# Side-chain replacements in a minibinder against a Sphingomonadaceae serine/threonine protein phosphatase

Target, a serine/threonine protein phosphatase from Sphingomonadaceae: MRRFFRPSRPAEEHHPDAPGQSAAPPASLPPPPPSADPFRDRRIPPGKRIYAIGDIHGCAAPFERLIDMIARDARGLSCRETAIVLLGDFVDRGPDSARVLDLVKLLQDSALEVHAIMGNHEEVLLELLDHPTEEVARFFARIGGRETLASYGVALPGSGDETHAIIEGVGAIPAEHRALLRGLCACAEFGDMFFTHAGIDPALALGDQDAATMRWIREPFIGSQQRFEKLVVHGHTITPAIDLAPGRVGIDTGAFRTGVLTALVLEDDRHWSLQTGIA

Starting minibinder: MDKVLKKFEKKLKKYFKLAKKYKSLDEEYYERIEKFATKLLMLMFNLGPKEAEKQMEKILKRMKK

Predicted starting complex, target first:
Amino acid sequence: MRRFFRPSRPAEEHHPDAPGQSAAPPASLPPPPPSADPFRDRRIPPGKRIYAIGDIHGCAAPFERLIDMIARDARGLSCRETAIVLLGDFVDRGPDSARVLDLVKLLQDSALEVHAIMGNHEEVLLELLDHPTEEVARFFARIGGRETLASYGVALPGSGDETHAIIEGVGAIPAEHRALLRGLCACAEFGDMFFTHAGIDPALALGDQDAATMRWIREPFIGSQQRFEKLVVHGHTITPAIDLAPGRVGIDTGAFRTGVLTALVLEDDRHWSLQTGIA
Amino acid sequence: MDKVLKKFEKKLKKYFKLAKKYKSLDEEYYERIEKFATKLLMLMFNLGPKEAEKQMEKILKRMKK
Repeated sequence: MRRFFRPSRPAEEHHPDAPGQSAAPPASLPPPPPSADPFRDRRIPPGKRIYAIGDIHGCAAPFERLIDMIARDARGLSCRETAIVLLGDFVDRGPDSARVLDLVKLLQDSALEVHAIMGNHEEVLLELLDHPTEEVARFFARIGGRETLASYGVALPGSGDETHAIIEGVGAIPAEHRALLRGLCACAEFGDMFFTHAGIDPALALGDQDAATMRWIREPFIGSQQRFEKLVVHGHTITPAIDLAPGRVGIDTGAFRTGVLTALVLEDDRHWSLQTGIA
Repeated sequence: MDKVLKKFEKKLKKYFKLAKKYKSLDEEYYERIEKFATKLLMLMFNLGPKEAEKQMEKILKRMKK
């Protein structure tokens, strides 16, 4: 039997650690007060169940386990009744980015409705592929990109300035994975829910949001107590458990550090979660 | 045969062809793709685990050609 467990601290974006070594069951979602409930008066259109998945960061084994949990949770539904929303950050930090992209591609090759959103880590990788500078290569390395290259069999020197090896090493990324990365979307919408990687600018209407802002934002979005036009389901900012605020639900539980990969499940006006690493 | 299943099988053949090309060192990779695809069959066709495994077995059998 699985059980919930909280990790002790969130991971930092530029500080990659060994993924999946610390697993804690997340806490159950306590009901917020009615006035602060992000799900109040929010609905998914009838006939759909949405599985939104937080930042994977090379955690192929947790992703496989989560898909198994989703398949079991979805028993009785037709293909048309299920949609999967991937919130981005498939690569970097964790050990198996190449395999995660294979699995995302296979999911996209299925008959299921799949929305794969670009994270800031995919944006940086594309920038490195298109404009391979030492500055971009250093940034890529700082945000966990060494692990991405390692997953493609690229051995880096281990000391000194690795920028030349990184720039050369991205050549190992196959055409199918490059095409996958280029095809990622900025957001997805279902009923009263808005799905994006990082969040939104609270000062702008949803229709005026900038794609880069939606991949990179933290404040003032994270600290906002505003209820937005739609409920924003996002990753990017790591929290030990699902993070609730009046206008947003954060589901990045730091899988690469904790082993906890989270799916938020939405159907009609109901919600629940599925999480790996929980007894 | 369902058009959806045939289309998926065609795509899946590509993944197993790549795994076969990279030899026995990729045996774990092959098994992971098979297990993942089996879960996708459950989702696509509302199959139980045993039914999905049987369907995957049929797919793999056809791919030996």

All structures and binding outcomes here are computed, not measured.

## Design 1: Y to N at position 15

Replacing Y with N at position 15, in the binder's first helix, is computed to be favorable. The tyrosine packs against target K105 and L106 and hydrogen-bonds to D109 and the L106 backbone. Asparagine keeps the L106 packing and the D109 bond. Binder K11 loses its salt bridge to D109, but binder L18 reaches target P174 and E176, and binder Y22 reaches Y152, suggesting that a smaller side chain lets the helix settle closer. This design becomes the template.

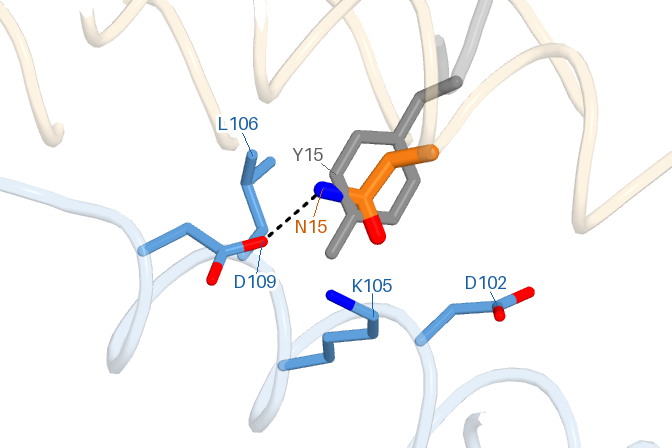
Y to N at position 15 near target K105, L106 and D109, with the old side chain gray, the new one orange and target residues blue. Throughout, dashed lines are the polar contacts of just the one model drawn; the discussion ignores those that don't recur across predictions.

## Design 2: F to R at position 8

Changing F to R at position 8 brings a large predicted loss. The phenylalanine, on the first helix, rests on target L106 and S110, whereas arginine touches only A111. Binder L12 also leaves L106. A charged side chain probably makes a poor cover for this leucine.

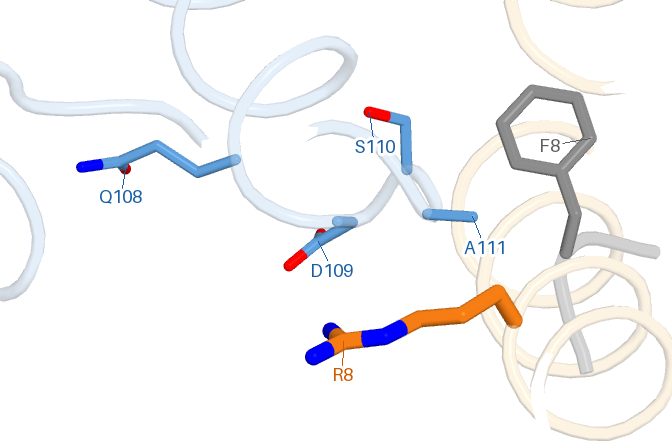
F to R at position 8 near target D109, S110 and A111, with the old binder overlaid on the new pose.

## Design 3: Y to D at position 29

With Y to D at position 29, in the second helix, the design scores about level with the template. A hydrogen bond to target D102 gives way to a salt bridge with R99, a plausibly even exchange. The template is retained.

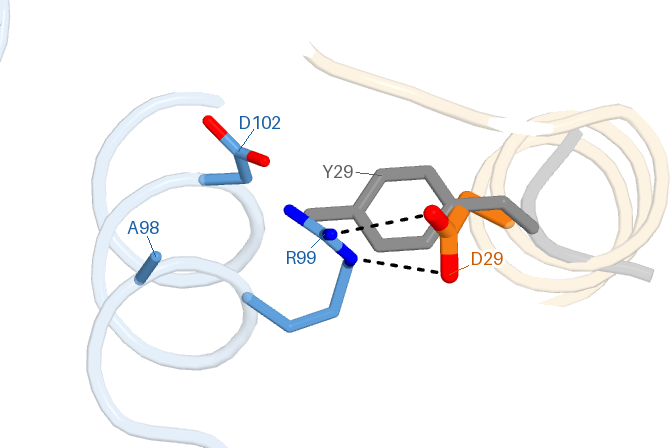
Y to D at position 29 near target A98, R99 and D102.

## Design 4: D to E at position 2

Replacing D with E at position 2 is neutral in silico and is not carried forward. Neither acid, at the start of the first helix, steadily contacts the target. Binder N46 gains hydrogen bonds to target R75 without evident benefit.

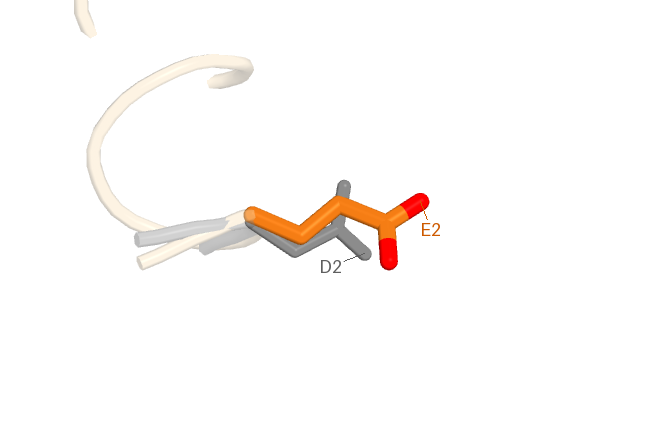
D to E at position 2, with no target residue near enough to draw.

## Design 5: V to I at position 4, Y to R at 22, R to W at 32

Together, V to I at position 4, Y to R at 22 and R to W at 32 outperform the template in silico. Position 4 only grazes target A111 either way. In the binder's first loop, R22 gives up tyrosine's contacts with target A98, Y152 and H177, but turns a hydrogen bond with D102 into a salt bridge.

On the second helix, R32 pairs with target E64 but sits near the like charge of R99. Tryptophan removes that repulsion and spreads across target A60, A61, E64, R99 and L103, while binder D26 gains a salt bridge to R99. Better charge matching and broader packing may both contribute, though no single replacement can be credited. All three enter the template.

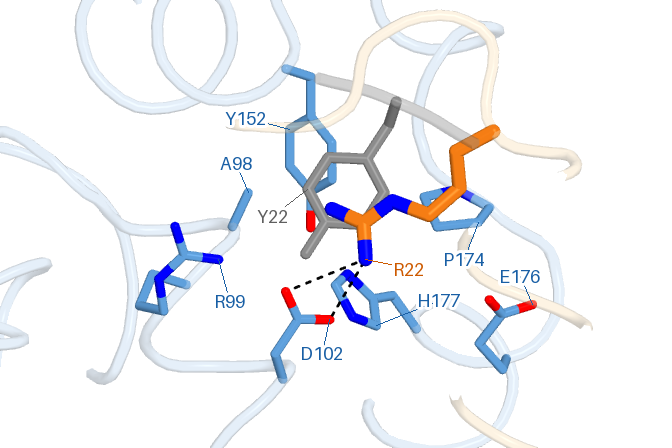
Y to R at position 22 near target A98, D102, Y152, P174 and H177.

## Design 6: K to S at position 39

The replacement of K with S at position 39 is inferior by the score. Lysine, on the second helix, forms a salt bridge with target D68, while serine offers a hydrogen bond and packs on I67. The charge pair appears worth keeping despite the nearby target R72.

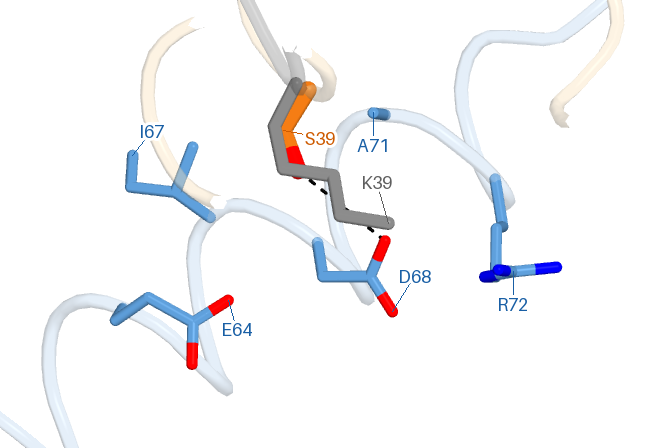
K to S at position 39 near target I67, D68 and R72.

## Design 7: L to I at position 18, L to P at 47, P to T at 49

Combining L to I at position 18, L to P at 47 and P to T at 49 is computed to be strongly unfavorable. Isoleucine largely loses leucine's packing on target E176, and the other positions have little target contact to lose. Binder F8 leaves target L106, and binder D26 leaves R99. Moving a proline may disturb the turn into the third helix, but the cause is not isolated.

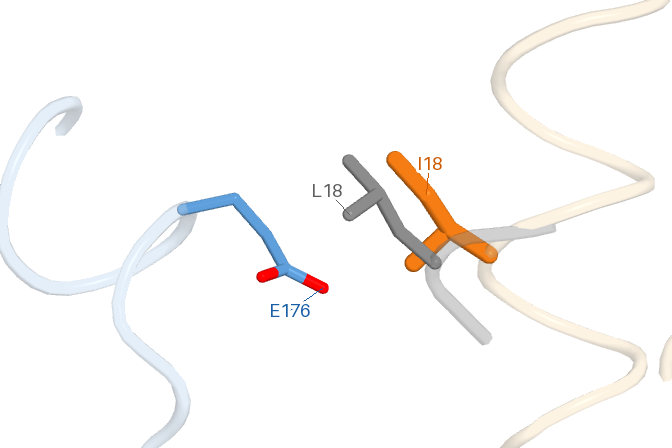
L to I at position 18 near target E176.

## Design 8: I to L at position 33, A to G at 37, L to T at 47

With I to L at position 33, A to G at 37 and L to T at 47, the design underperforms badly in silico. Position 33 still packs on target L106, while 37 and 47 lose only marginal contacts. Again binder F8 leaves L106 and binder D26 leaves R99. Glycine may destabilize the second helix, an effect that contacts alone cannot establish.

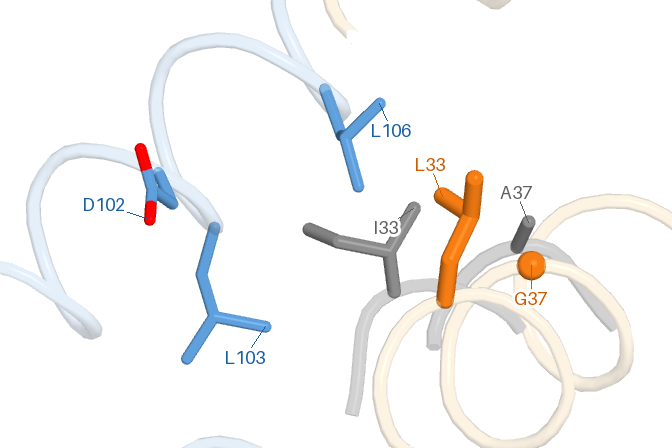
I to L at position 33 and A to G at 37 near target D102, L103 and L106.

## Design 9: F to Y at position 36

A predicted loss follows F to Y at position 36. Phenylalanine extends from the second helix into a mostly nonpolar site formed by target F63, E64, I67, L103 and L106. Tyrosine hydrogen-bonds to the L103 backbone but loses F63. That bond may not repay the cost of burying a hydroxyl.

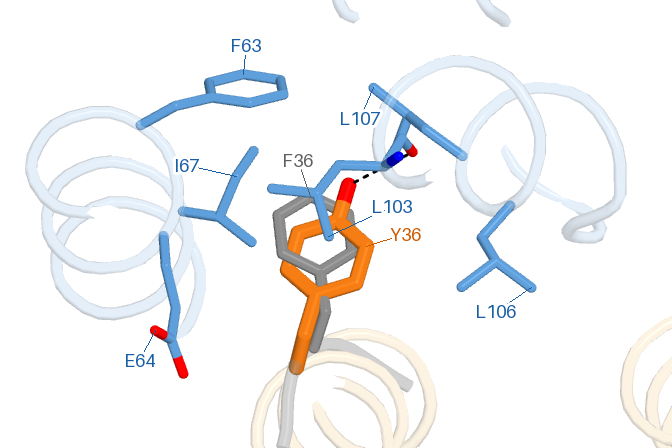
F to Y at position 36 among target F63, I67, L103 and L106.

## Design 10: L to Y at position 18, E to Y at 28, W to L at 32

The set of L to Y at position 18, E to Y at 28 and W to L at 32 scores below the template. Binder Y18 adds a hydrogen bond to target E176, and binder Y28 packs on R99. However, L32 misses target A61, and binder N15 loses its bonds to target K105 and D109. These losses may outweigh the additions.

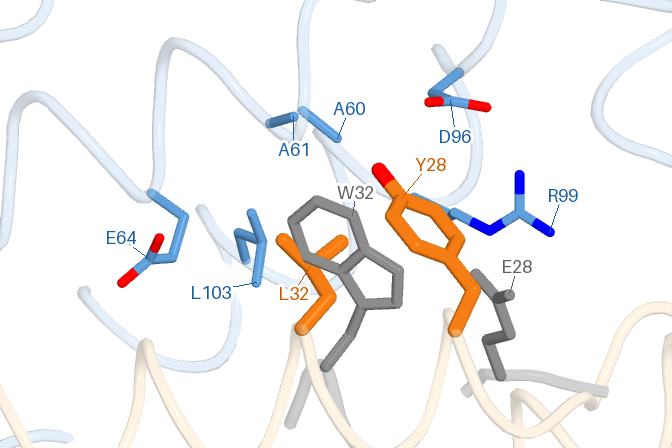
W to L at position 32 and E to Y at 28 near target A60, A61, E64 and R99.

## Design 11: L to E at position 12, D to N at 26, L to S at 47

Replacing L with E at position 12, D with N at 26 and L with S at 47 gives a large predicted loss. No reliable complex is modelled, so the new contacts are unknown. In the template, L12 lies near target L106, D26 pairs with target R99, and L47 grazes target R75. Adding charge beside a leucine or neutralizing a salt bridge could each be costly.

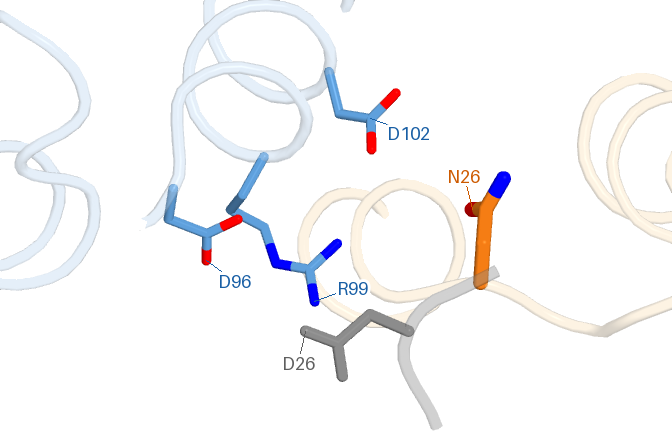
D to N at position 26 near target D96, R99 and D102, with the variant overlaid on the earlier pose.

## Design 12: G to T at position 48

G to T at position 48 is computed to be unfavorable. Both residues merely brush target R75, and the distant binder D26 loses packing on target R99. Contacts explain little here, although the loop may need glycine's flexibility.

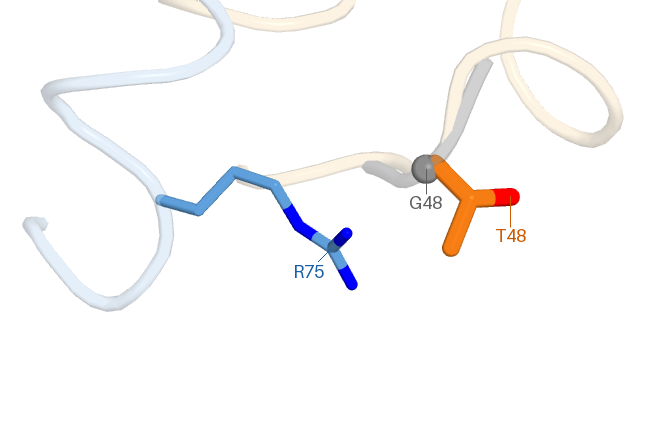
G to T at position 48 near target R75.

## Design 13: N to H at position 15

Changing N to H at position 15 underperforms in silico. Histidine keeps the bond to target D109 and packs on K105 and L106, but loses the hydrogen bond to K105. Binder D26 also loses its salt bridge to target R99. As with tyrosine, a ring seems to fit here less well than a compact amide.

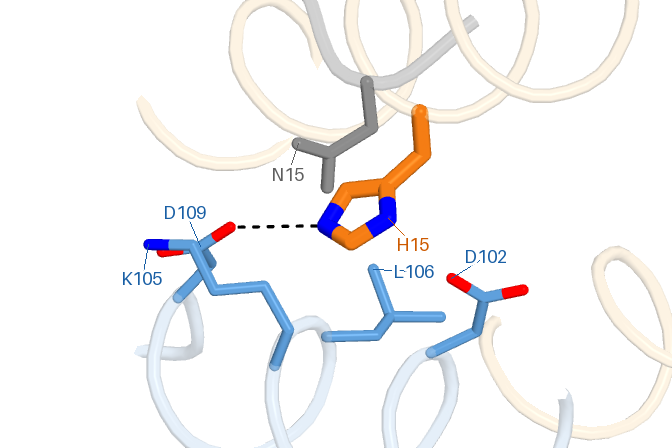
N to H at position 15 near target K105, L106 and D109.

## Design 14: D to E at position 26, E to G at 28, F to L at 36

Together, D to E at position 26, E to G at 28 and F to L at 36 are inferior by the score. Binder E26 keeps the salt bridge to target R99 but approaches the like-charged D96, while position 28 remains peripheral. Binder L36 no longer reaches target F63, I67 or L106, and binder W32 loses A60, A61 and E64. An underfilled nonpolar site is one plausible cause.

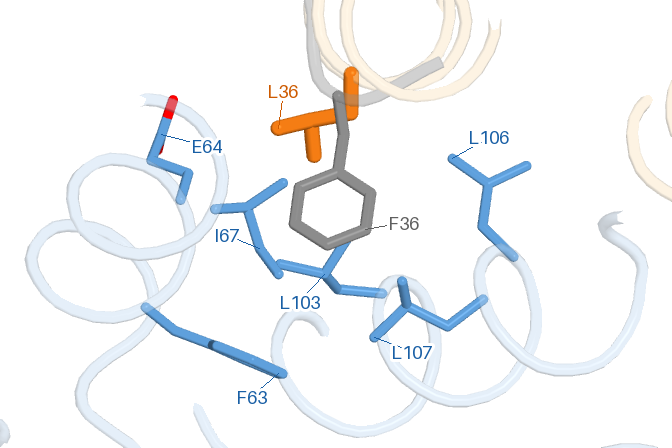
F to L at position 36 among target F63, I67, L103 and L106.

## Design 15: L to I at position 43

Predicted binding is essentially unchanged by L to I at position 43, in the second helix. Both residues pack on target A71 and L112, with isoleucine exchanging I70 for T82, so the site seems to accept either shape. The template keeps leucine.

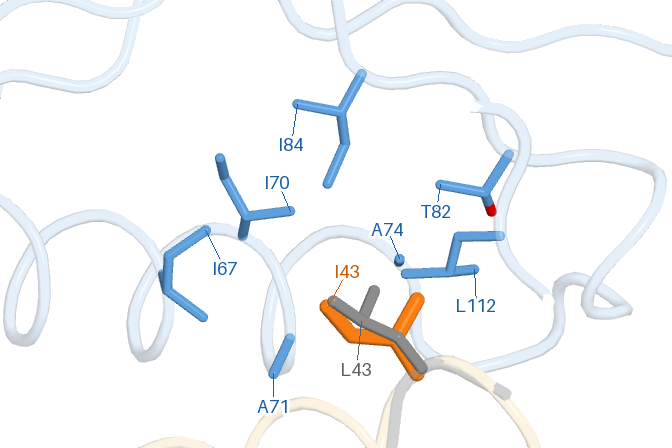
L to I at position 43 near target I70, A71, T82 and L112.

## Resulting design

Design 5 is the best overall, superior to the start by the score and with a confidently predicted interface. It carries V to I at position 4, Y to N at 15, Y to R at 22 and R to W at 32.

Final sequence: MDKILKKFEKKLKKNFKLAKKRKSLDEEYYEWIEKFATKLLMLMFNLGPKEAEKQMEKILKRMKK

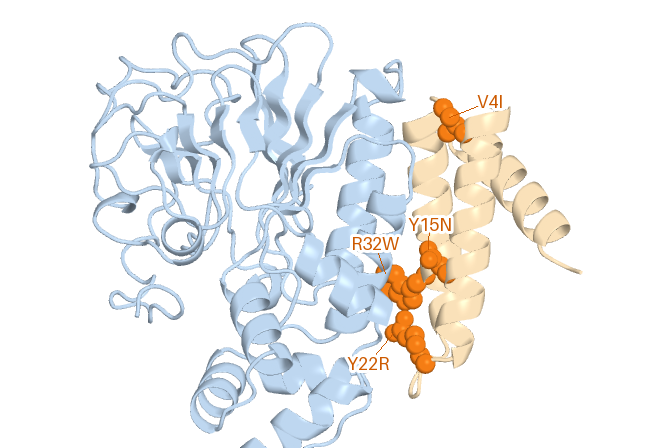
The final complex, with the target pale blue, the binder pale orange and side chains differing from the start as orange spheres.

## What the predictions favor

The predictions favor a nonpolar core, with binder F8 on target L106 and binder F36 among target F63, I67, L103 and L106. Leucine or isoleucine suits binder position 43, against target A71 and L112. Binder L40 and M44 extend this surface but are never varied.

Around the core, the models prefer a compact amide at binder position 15 for target K105 and D109, and lysine at 39 for target D68. Binder W32 over target A60 and A61, R22 paired with D102, and D26 paired with R99 are also favored, though only on evidence from combined replacements.

The predictions argue against arginine at binder position 8, rings at 15, a hydroxyl at 36 and serine at 39. They also suggest caution at binder positions 47 to 49, since every design altering that turn scores lower despite its slight contact with the target.